# Design review: a minibinder against an SsgA family regulator

The target is an SsgA family sporulation and cell division regulator from Streptosporangiaceae, and the sequence used here may be one domain of it. Proteins of this family help control cell division during sporulation in actinomycetes.

Target: MSTVSRRIALWSEGEGDHRPLPALISYVSTDPYCLRLAFLGANGRVTVEWEFARELLVFGLITAVGDGDVRIEPALRDEDLDLGVRIALVPDSIDEAFTLWTSSAPLWRFLRDTYALVSLGAESCLLDVDAAINRLLADPGEVGT

The binder is a minibinder of 68 residues, with two long helices that carry the interface.

Starting design: MKFDLKDKSLTKKEKIIKLNEYFKEIFEQGLEYREKHKDDPEGEEKYQRFLKDLIKEAFDKRLFLFDN

A model of the two together, with the target as the first chain:
């Protein structure tokens, strides 16, 4: 099992001078389709965690995409800032999105590192349970392999 | 691509915006291809190869701008 993780900072939209929200974005090779975005409390422990598709973040860095609880789109905040992304999260307990902004550069670097670990299109090979079962049922231990 | 990443008449922010519009156009063409060929097993395989190339190009060019 291999993991890629990066600390990132996000900002709540609509209220200005808020301090950044610290988070950990992570990818684990044994769950190759998904990312985890974990918000950190003052003690550094995870307070809430969101899971969404790796491809959703890739697409969201390019154009507006959404999948139910999570929407991601490119977003300019200010000419003094690089192009970032807006991430809208919809908690099950309320109908309103929690909208955040973050810089895109750390996310591009994070994704590059995840695709160096598990390339696009290789996710299914890591989870090929049918092939593993077939090898077991062929009983190669008695004949060969 | 409609512009040179090394064009000194463009600011870094202008280059990033233009690059994102370029990738958006290509990404949308890819989605159109995928939908048109959704019943063809070779269509999905070709789309996945295209997407891999697009993502690699996006990594290379966006990170080039961040580093330079």

## The site and the starting interface

The target's site is a greasy surface with charged edges. V58, F59, I62 and T63 form one side, W108, L111 and Y115 another, and the loop residues L76, L81 and L83 extend it. Around these lie the basic R109 and R112 and the acidic D80, D82 and D130.

In the starting design, the binder's helix 1 places I16, I17, F23, K24 and F27 along the loop and the F59–T63 stretch. Helix 2 places L51, I55, A58, F59, L63 and F66 over the target's F59, V58, W108 and their neighbors. The binder's R62 hydrogen-bonds to the target's S104, and its D67 forms a salt bridge with R109.

Every structure and every binding effect described below is computed; none has been measured in a laboratory.

## T11→I + K13→I

This mutant is predicted to bind more weakly than the starting design, which stays the baseline. T11 lies in the loop before helix 1 and K13 near the start of that helix. Neither makes a steady contact with the target beforehand, and the model cannot place either isoleucine with confidence. Two polar side chains give way to greasy ones without a visible partner, which may be part of the cost, but the contacts alone do not settle it.

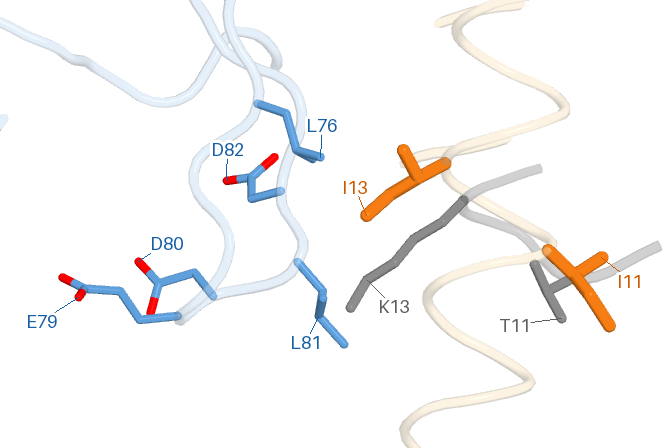
Close-up of K13→I and T11→I near the target's L76, D80, L81 and D82, with the old side chains gray, the new ones orange and the target's residues blue. These views use one predicted model apiece and draw its polar contacts as dashes; only those that persist from model to model count as bonds in the text.

## F66→E

The single change near the end of helix 2 is predicted to stabilize the complex by a large margin, and it becomes the baseline. F66 rests against the target's A105 and W108; E66 keeps only A105. The binder shifts in its pose, and K13 now reaches the target's L81. A likely reason is charge: an acidic side chain suits a neighborhood that includes the basic R109, although no direct pairing between the two appears in this model.

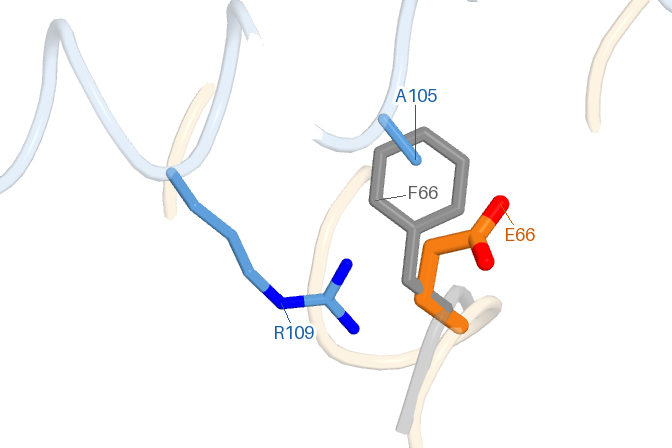
Close-up of F66→E with the target's A105 and R109, the old binder laid onto the new pose.

## L51→W + L54→F

Here the modelled interaction gets stronger, by a plain margin, and the mutant is carried forward as the baseline. Both positions are on helix 2. L51 touches the target's F59, and W51 covers F59 and L120. L54 has no steady contact, while F54 reaches I62. The pose shifts too: the binder's F23 now meets I62 and W108, and E66 lies against R109. Larger aromatic side chains probably cover more of this greasy surface, but the two changes are not separated.

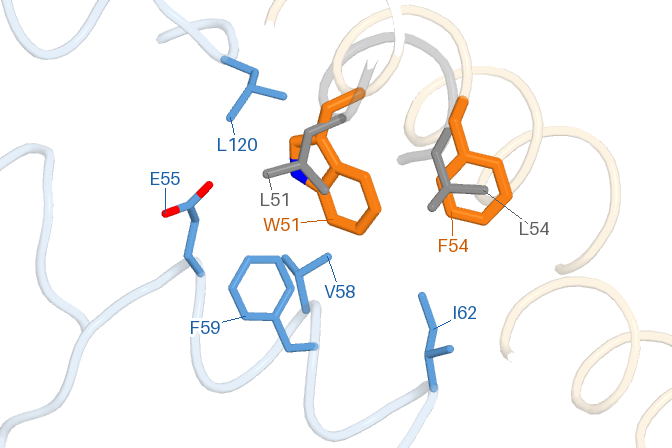
Close-up of L51→W and L54→F with the target's V58, F59, I62 and L120.

## F27→I + R62→W

This mutant scores far below the baseline, which is kept. In the baseline, F27 on helix 1 sits against the target's F59, I62 and T63, while R62 on helix 2 hydrogen-bonds to S104 and lies along W108. Neither replacement has a confident placement in the model. The pair gives up an aromatic ring and a positive charge at once, so the loss cannot be assigned to one of them.

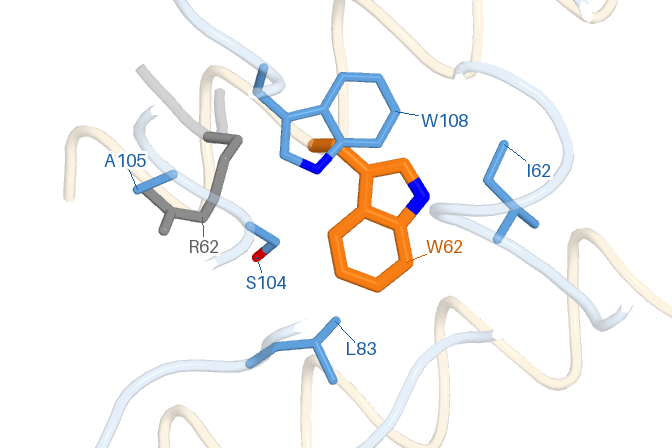
Close-up of R62→W with the target's I62, L83, S104, A105 and W108.

## E66→Y

Tyrosine in place of the glutamate is expected to hurt binding, by a plain margin, and the baseline stands. E66 contacts A105 and forms a salt bridge with the target's R109. Y66 drops that pairing but hydrogen-bonds to D82 and S104 and touches W108. Elsewhere, F23 loses W108 and W51 loses L120. The lost charge pairing may outweigh the new contacts, at least in this version of the binder.

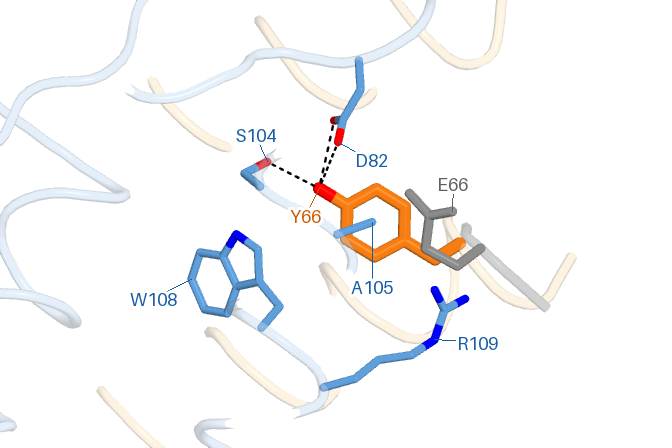
Close-up of E66→Y with the target's D82, S104, A105, W108 and R109.

## I55→Q + L63→H

These two helix 2 changes are predicted to destabilize the complex strongly, and the baseline does not move. Q55 keeps I55's contacts with the target's V58 and L120 and adds a hydrogen bond to Y115. H63 loses L63's contact with R109 but gains hydrogen bonds to R112 and to the backbone of W108. Even so, K24, W51 and E66 each lose a contact as the pose shifts. Polar side chains probably pay a price for being buried among greasy neighbors, and the added hydrogen bonds do not appear to repay it.

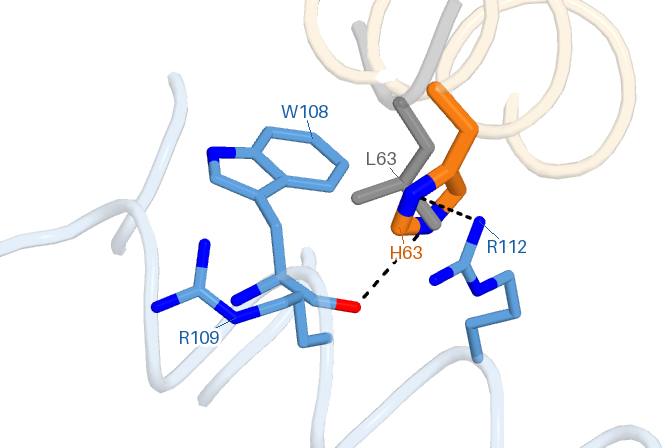
Close-up of L63→H with the target's W108, R109 and R112, the old binder laid onto the new pose.

## K24→L + E66→K

The modelled interaction gets much weaker, so the baseline is unchanged. K24 on helix 1 lies against the target's T63, and E66 pairs with R109. Neither L24 nor K66 is placed with confidence. At position 66 the change reverses the charge, and a lysine near R109 would be expected to repel it. How much K24→L adds is unknown.

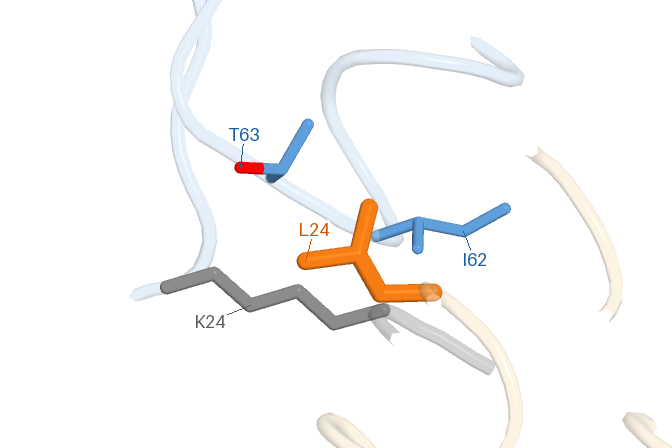
Close-up of K24→L with the target's I62 and T63.

## F27→M + R62→Y

This mutant scores below the baseline, which is retained. M27 keeps all of F27's contacts with the target's F59, I62 and T63. Y62 still touches W108 and adds I62, but R62's hydrogen bond to S104 is gone. With a shift in pose, K13 loses its hydrogen bond to the backbone of D80 and its contact with L81, and N20 loses its hydrogen bond to the backbone of I62. The loss of polar contacts is the likeliest explanation, since the greasy ones largely survive.

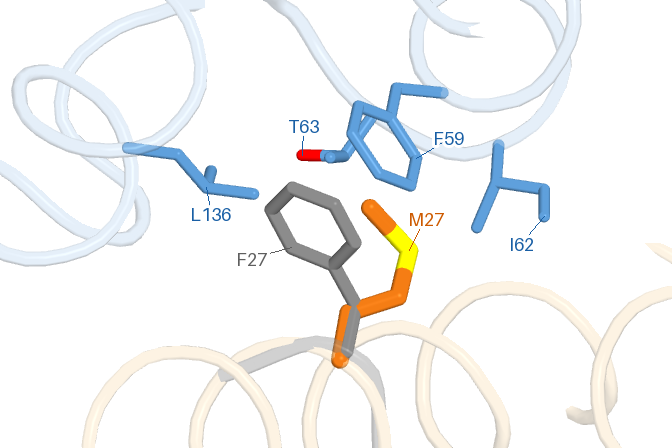
Close-up of F27→M with the target's F59, I62 and T63, the old binder laid onto the new pose.

## N20→I

This single change on helix 1 is predicted to weaken binding by a plain margin, and it is not carried forward. N20 hydrogen-bonds to the backbone of the target's I62 and touches L83. I20 lies against both I62 and L83 but cannot make the hydrogen bond with its side chain. That loss is a reasonable cause: extra greasy contact does not seem to replace it. E66 also loses its contact with R109, though its own residue is unchanged.

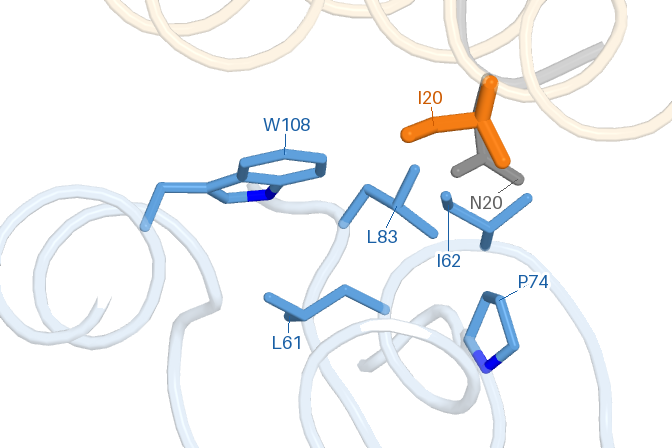
Close-up of N20→I with the target's L61, I62, P74, L83 and W108.

## E66→V

With valine at position 66, the complex is expected to be much less stable, and the baseline holds. V66 keeps the contact with the target's A105 but loses both the contact and the salt bridge with R109. Because this is the only change, the result belongs to position 66, and the missing negative charge is the probable reason.

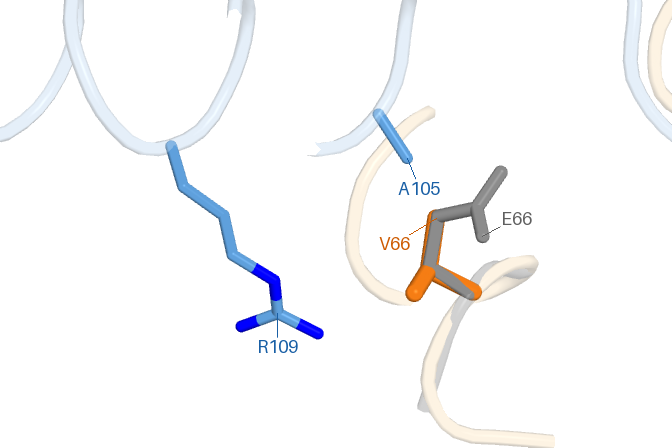
Close-up of E66→V with the target's A105 and R109, the old binder laid onto the new pose.

## A58→L + L63→I

This pair on helix 2 scores far below the baseline, which remains in place. L58 adds the target's I62 to A58's contact with W108, while I63 loses R109 and keeps W108 and R112. The pose shifts, N20 gives up its hydrogen bond to the backbone of I62, and F23 loses I62. A larger side chain at position 58 may push the helices out of their earlier fit, but the two changes cannot be told apart.

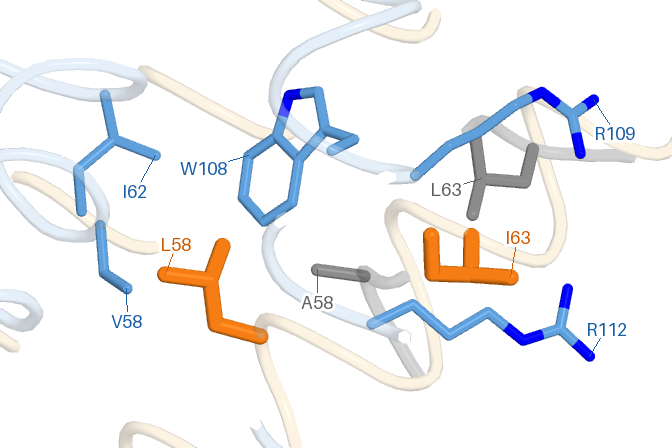
Close-up of L63→I and A58→L with the target's V58, I62, W108, R109 and R112.

## K24→N + F59→W

The mutant is predicted to bind far more weakly, and the baseline stays. N24 trades K24's contact with the target's T63 for hydrogen bonds to T63 and to the backbone of I62. On helix 2, W59 keeps F59's contacts with W108, R112 and Y115 but loses L111. Tryptophan may be too bulky for this spot. The new hydrogen bonds at position 24 do not rescue the pair, and neither change is tested alone.

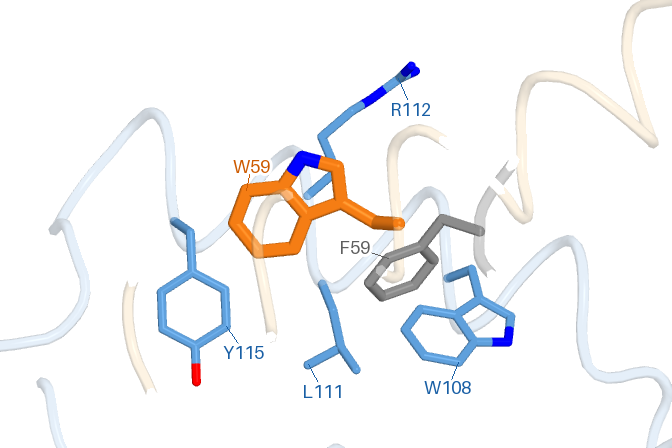
Close-up of F59→W with the target's W108, L111, R112 and Y115.

## I17→Y + F23→K

These two helix 1 changes are expected to hurt binding badly, so the baseline is kept. I17 touches the target's L76 and L83, and F23 touches I62 and W108. Neither Y17 nor K23 is confidently placed. A charged lysine is a poor match for the greasy surface F23 covers, which may explain part of the loss; the share due to Y17 is unclear.

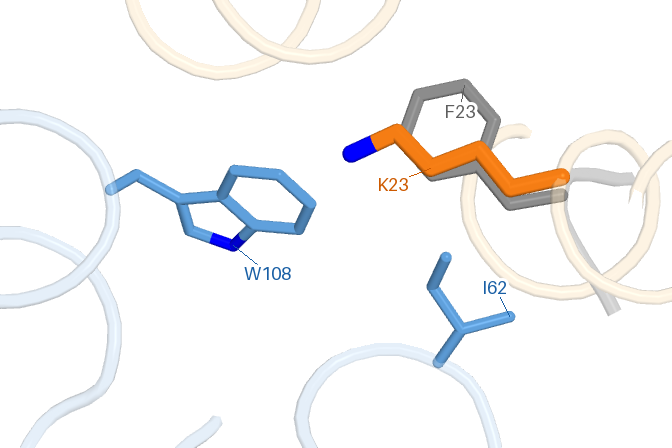
Close-up of F23→K with the target's I62 and W108.

## E28→K + L63→M

This mutant scores level with the baseline, which stays as it is. E28 on helix 1 makes only a slight contact with the target's T63, and K28 makes none that is steady. M63 reproduces L63's contacts with W108, R109 and R112. Methionine is also greasy and of similar size, which fits the lack of any clear effect.

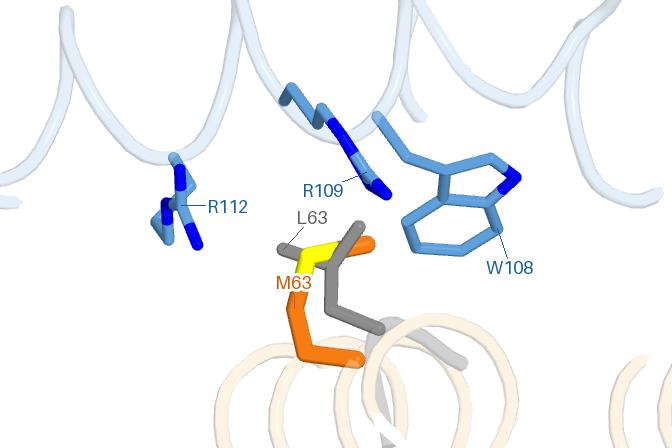
Close-up of L63→M with the target's W108, R109 and R112.

## R62→V + E66→I

The modelled interaction becomes much weaker, and the pair is not carried forward. V62 still lies against the target's W108 but loses the hydrogen bond to S104. I66 keeps A105 and loses the salt bridge with R109. Two charged residues become greasy, and the lost polar contacts are the likely cause, without a way to divide the effect between them.

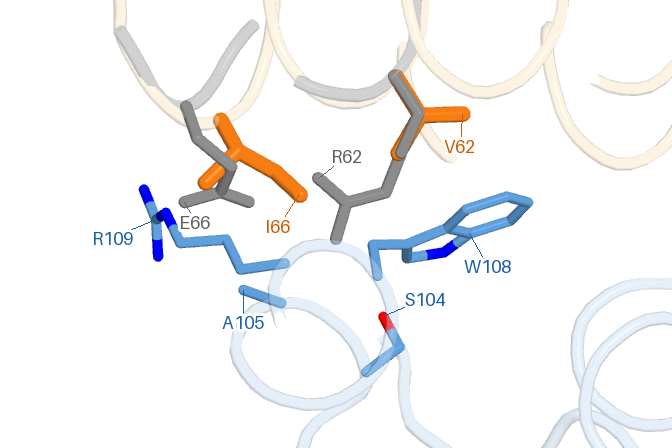
Close-up of E66→I and R62→V with the target's S104, A105, W108 and R109.

## R62→F + E66→Y

The prediction is for weaker binding, by a plain margin, and the baseline survives. F62 retains only the contact with the target's W108. Y66 touches A105 and W108, but here it lacks the hydrogen bonds to D82 and S104 seen when E66→Y is made alone. K13's hydrogen bond to the backbone of D80 also disappears as the pose shifts. Aromatic contact at both positions seems a poor substitute for the lost polar pairings.

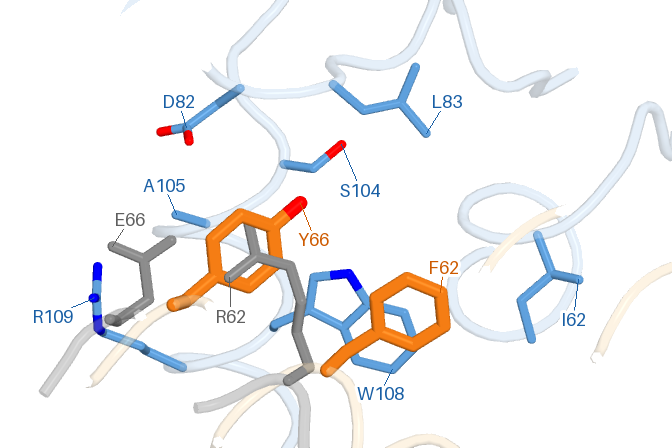
Close-up of E66→Y and R62→F with the target's D82, S104, A105, W108 and R109.

## F59→L + E66→Y

This pair is predicted to bind more tightly, by a plain margin, and becomes the baseline. L59 keeps F59's contacts with the target's W108, L111 and Y115 and drops R112. Y66 loses the salt bridge with R109 but hydrogen-bonds to D82 and S104 and touches W108. N20, F54 and I55 gain contacts as the pose shifts, while F23 and W51 each lose one. Since E66→Y alone is predicted to hurt, the neighbor at 59 appears to matter; the smaller leucine may accommodate the tyrosine better. F59→L is not tested alone, so its own effect is open.

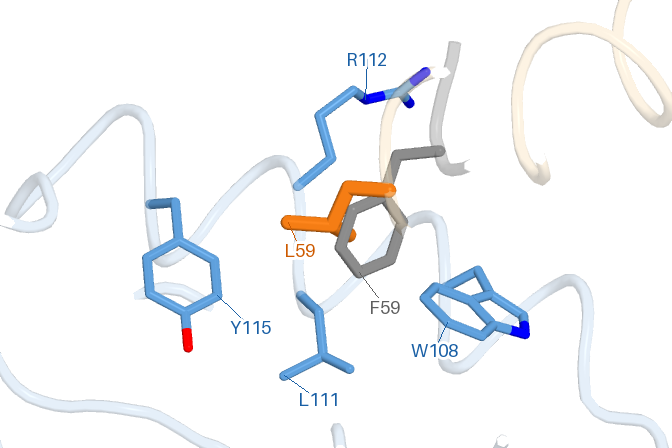
Close-up of F59→L with the target's W108, L111, R112 and Y115.

## K52→H + R62→K

Against the new baseline, this mutant is predicted to be far less stable, and it is dropped. K52 on helix 2 touches the target's L120. R62 now forms a salt bridge with D82, hydrogen-bonds to S104 and the backbone of L83, and lies along W108. Neither H52 nor K62 has a confident placement. Lysine keeps the positive charge but has fewer hydrogen-bonding groups than arginine, so charge alone may not be enough at 62.

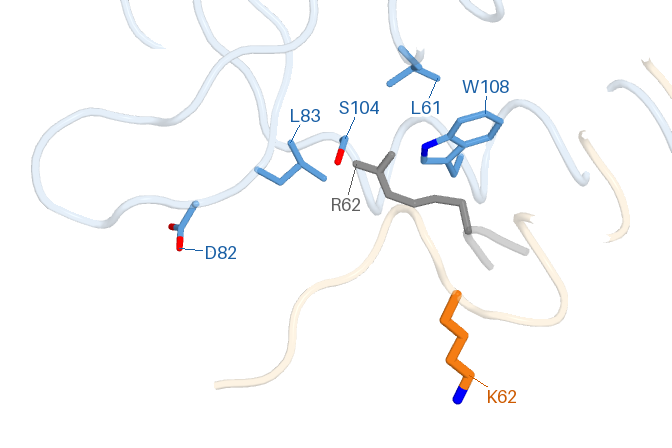
Close-up of R62→K with the target's L61, D82, L83, S104 and W108.

## K13→Y + I55→L

This mutant scores far below the baseline, which again stays. K13 hydrogen-bonds to the backbone of the target's R77, D78 and D80; Y13 has none of these bonds and instead touches L76, L81 and D82. L55 keeps V58, Y115 and L120 but loses F59. Losing a positive charge beside an acidic loop is a plausible cause, though the change at 55 may contribute.

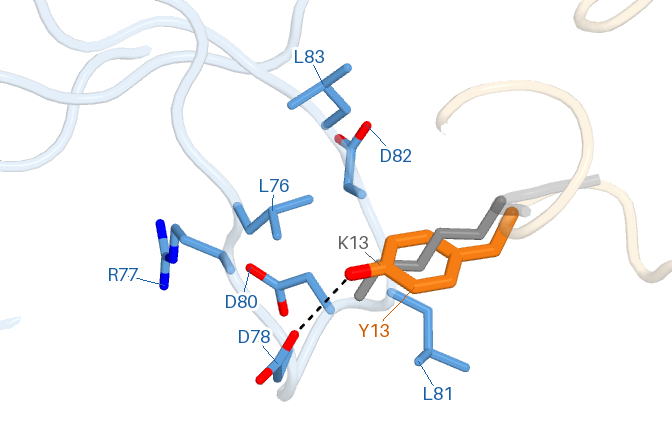
Close-up of K13→Y with the target's L76, R77, D78, D80, L81 and D82.

## The best design

The best design carries L51→W, L54→F, F59→L and F66→Y, and is predicted to bind far more tightly than the starting design.

Final design: MKFDLKDKSLTKKEKIIKLNEYFKEIFEQGLEYREKHKDDPEGEEKYQRFWKDFIKEALDKRLFLYDN

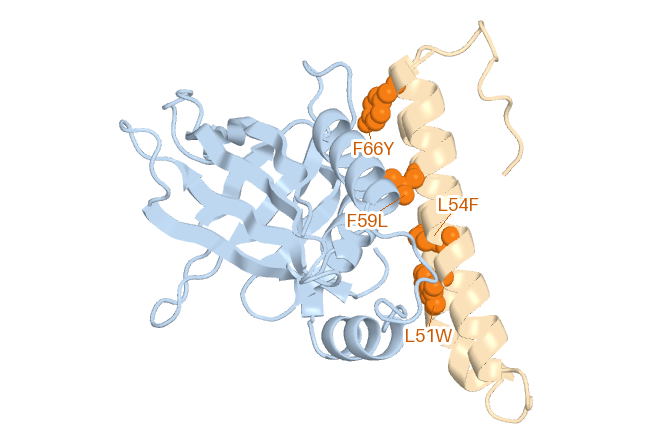
The whole final complex, with the target pale blue, the binder pale orange and the side chains that differ from the start shown as orange spheres.

## What this target wants from a binder

The predictions favor a greasy core with polar anchors around it. On helix 2, W51, F54, I55, L59 and L63 cover the target's F59, I62, V58, W108 and their neighbors. Aromatics at 51 and 54 help as a pair. Position 63 seems to accept methionine, while mutants with histidine or isoleucine there fare much worse, always alongside another change. At 59, leucine belongs to a successful pair and tryptophan to a failed one. On helix 1, F23 and F27 look worth keeping greasy, though neither is tested alone.

The polar anchors deserve equal care. N20 is best left able to hydrogen-bond to the backbone of I62, as its single change to isoleucine shows. R62 serves S104, W108 and, in the final design, D82 and L83; every mutant that replaces it scores lower, though always with a second change. K13 appears useful beside the acidic loop, with the same caution.

Position 66 depends on its surroundings. Glutamate suits the R109 side when F59 is present, and tyrosine, reaching D82 and S104, works with L59. Valine fails alone, and isoleucine and lysine fail in pairs. The predictions therefore advise against trading polar anchors for greasy contact, burying polar groups in the core, or judging position 66 without its neighbor at 59.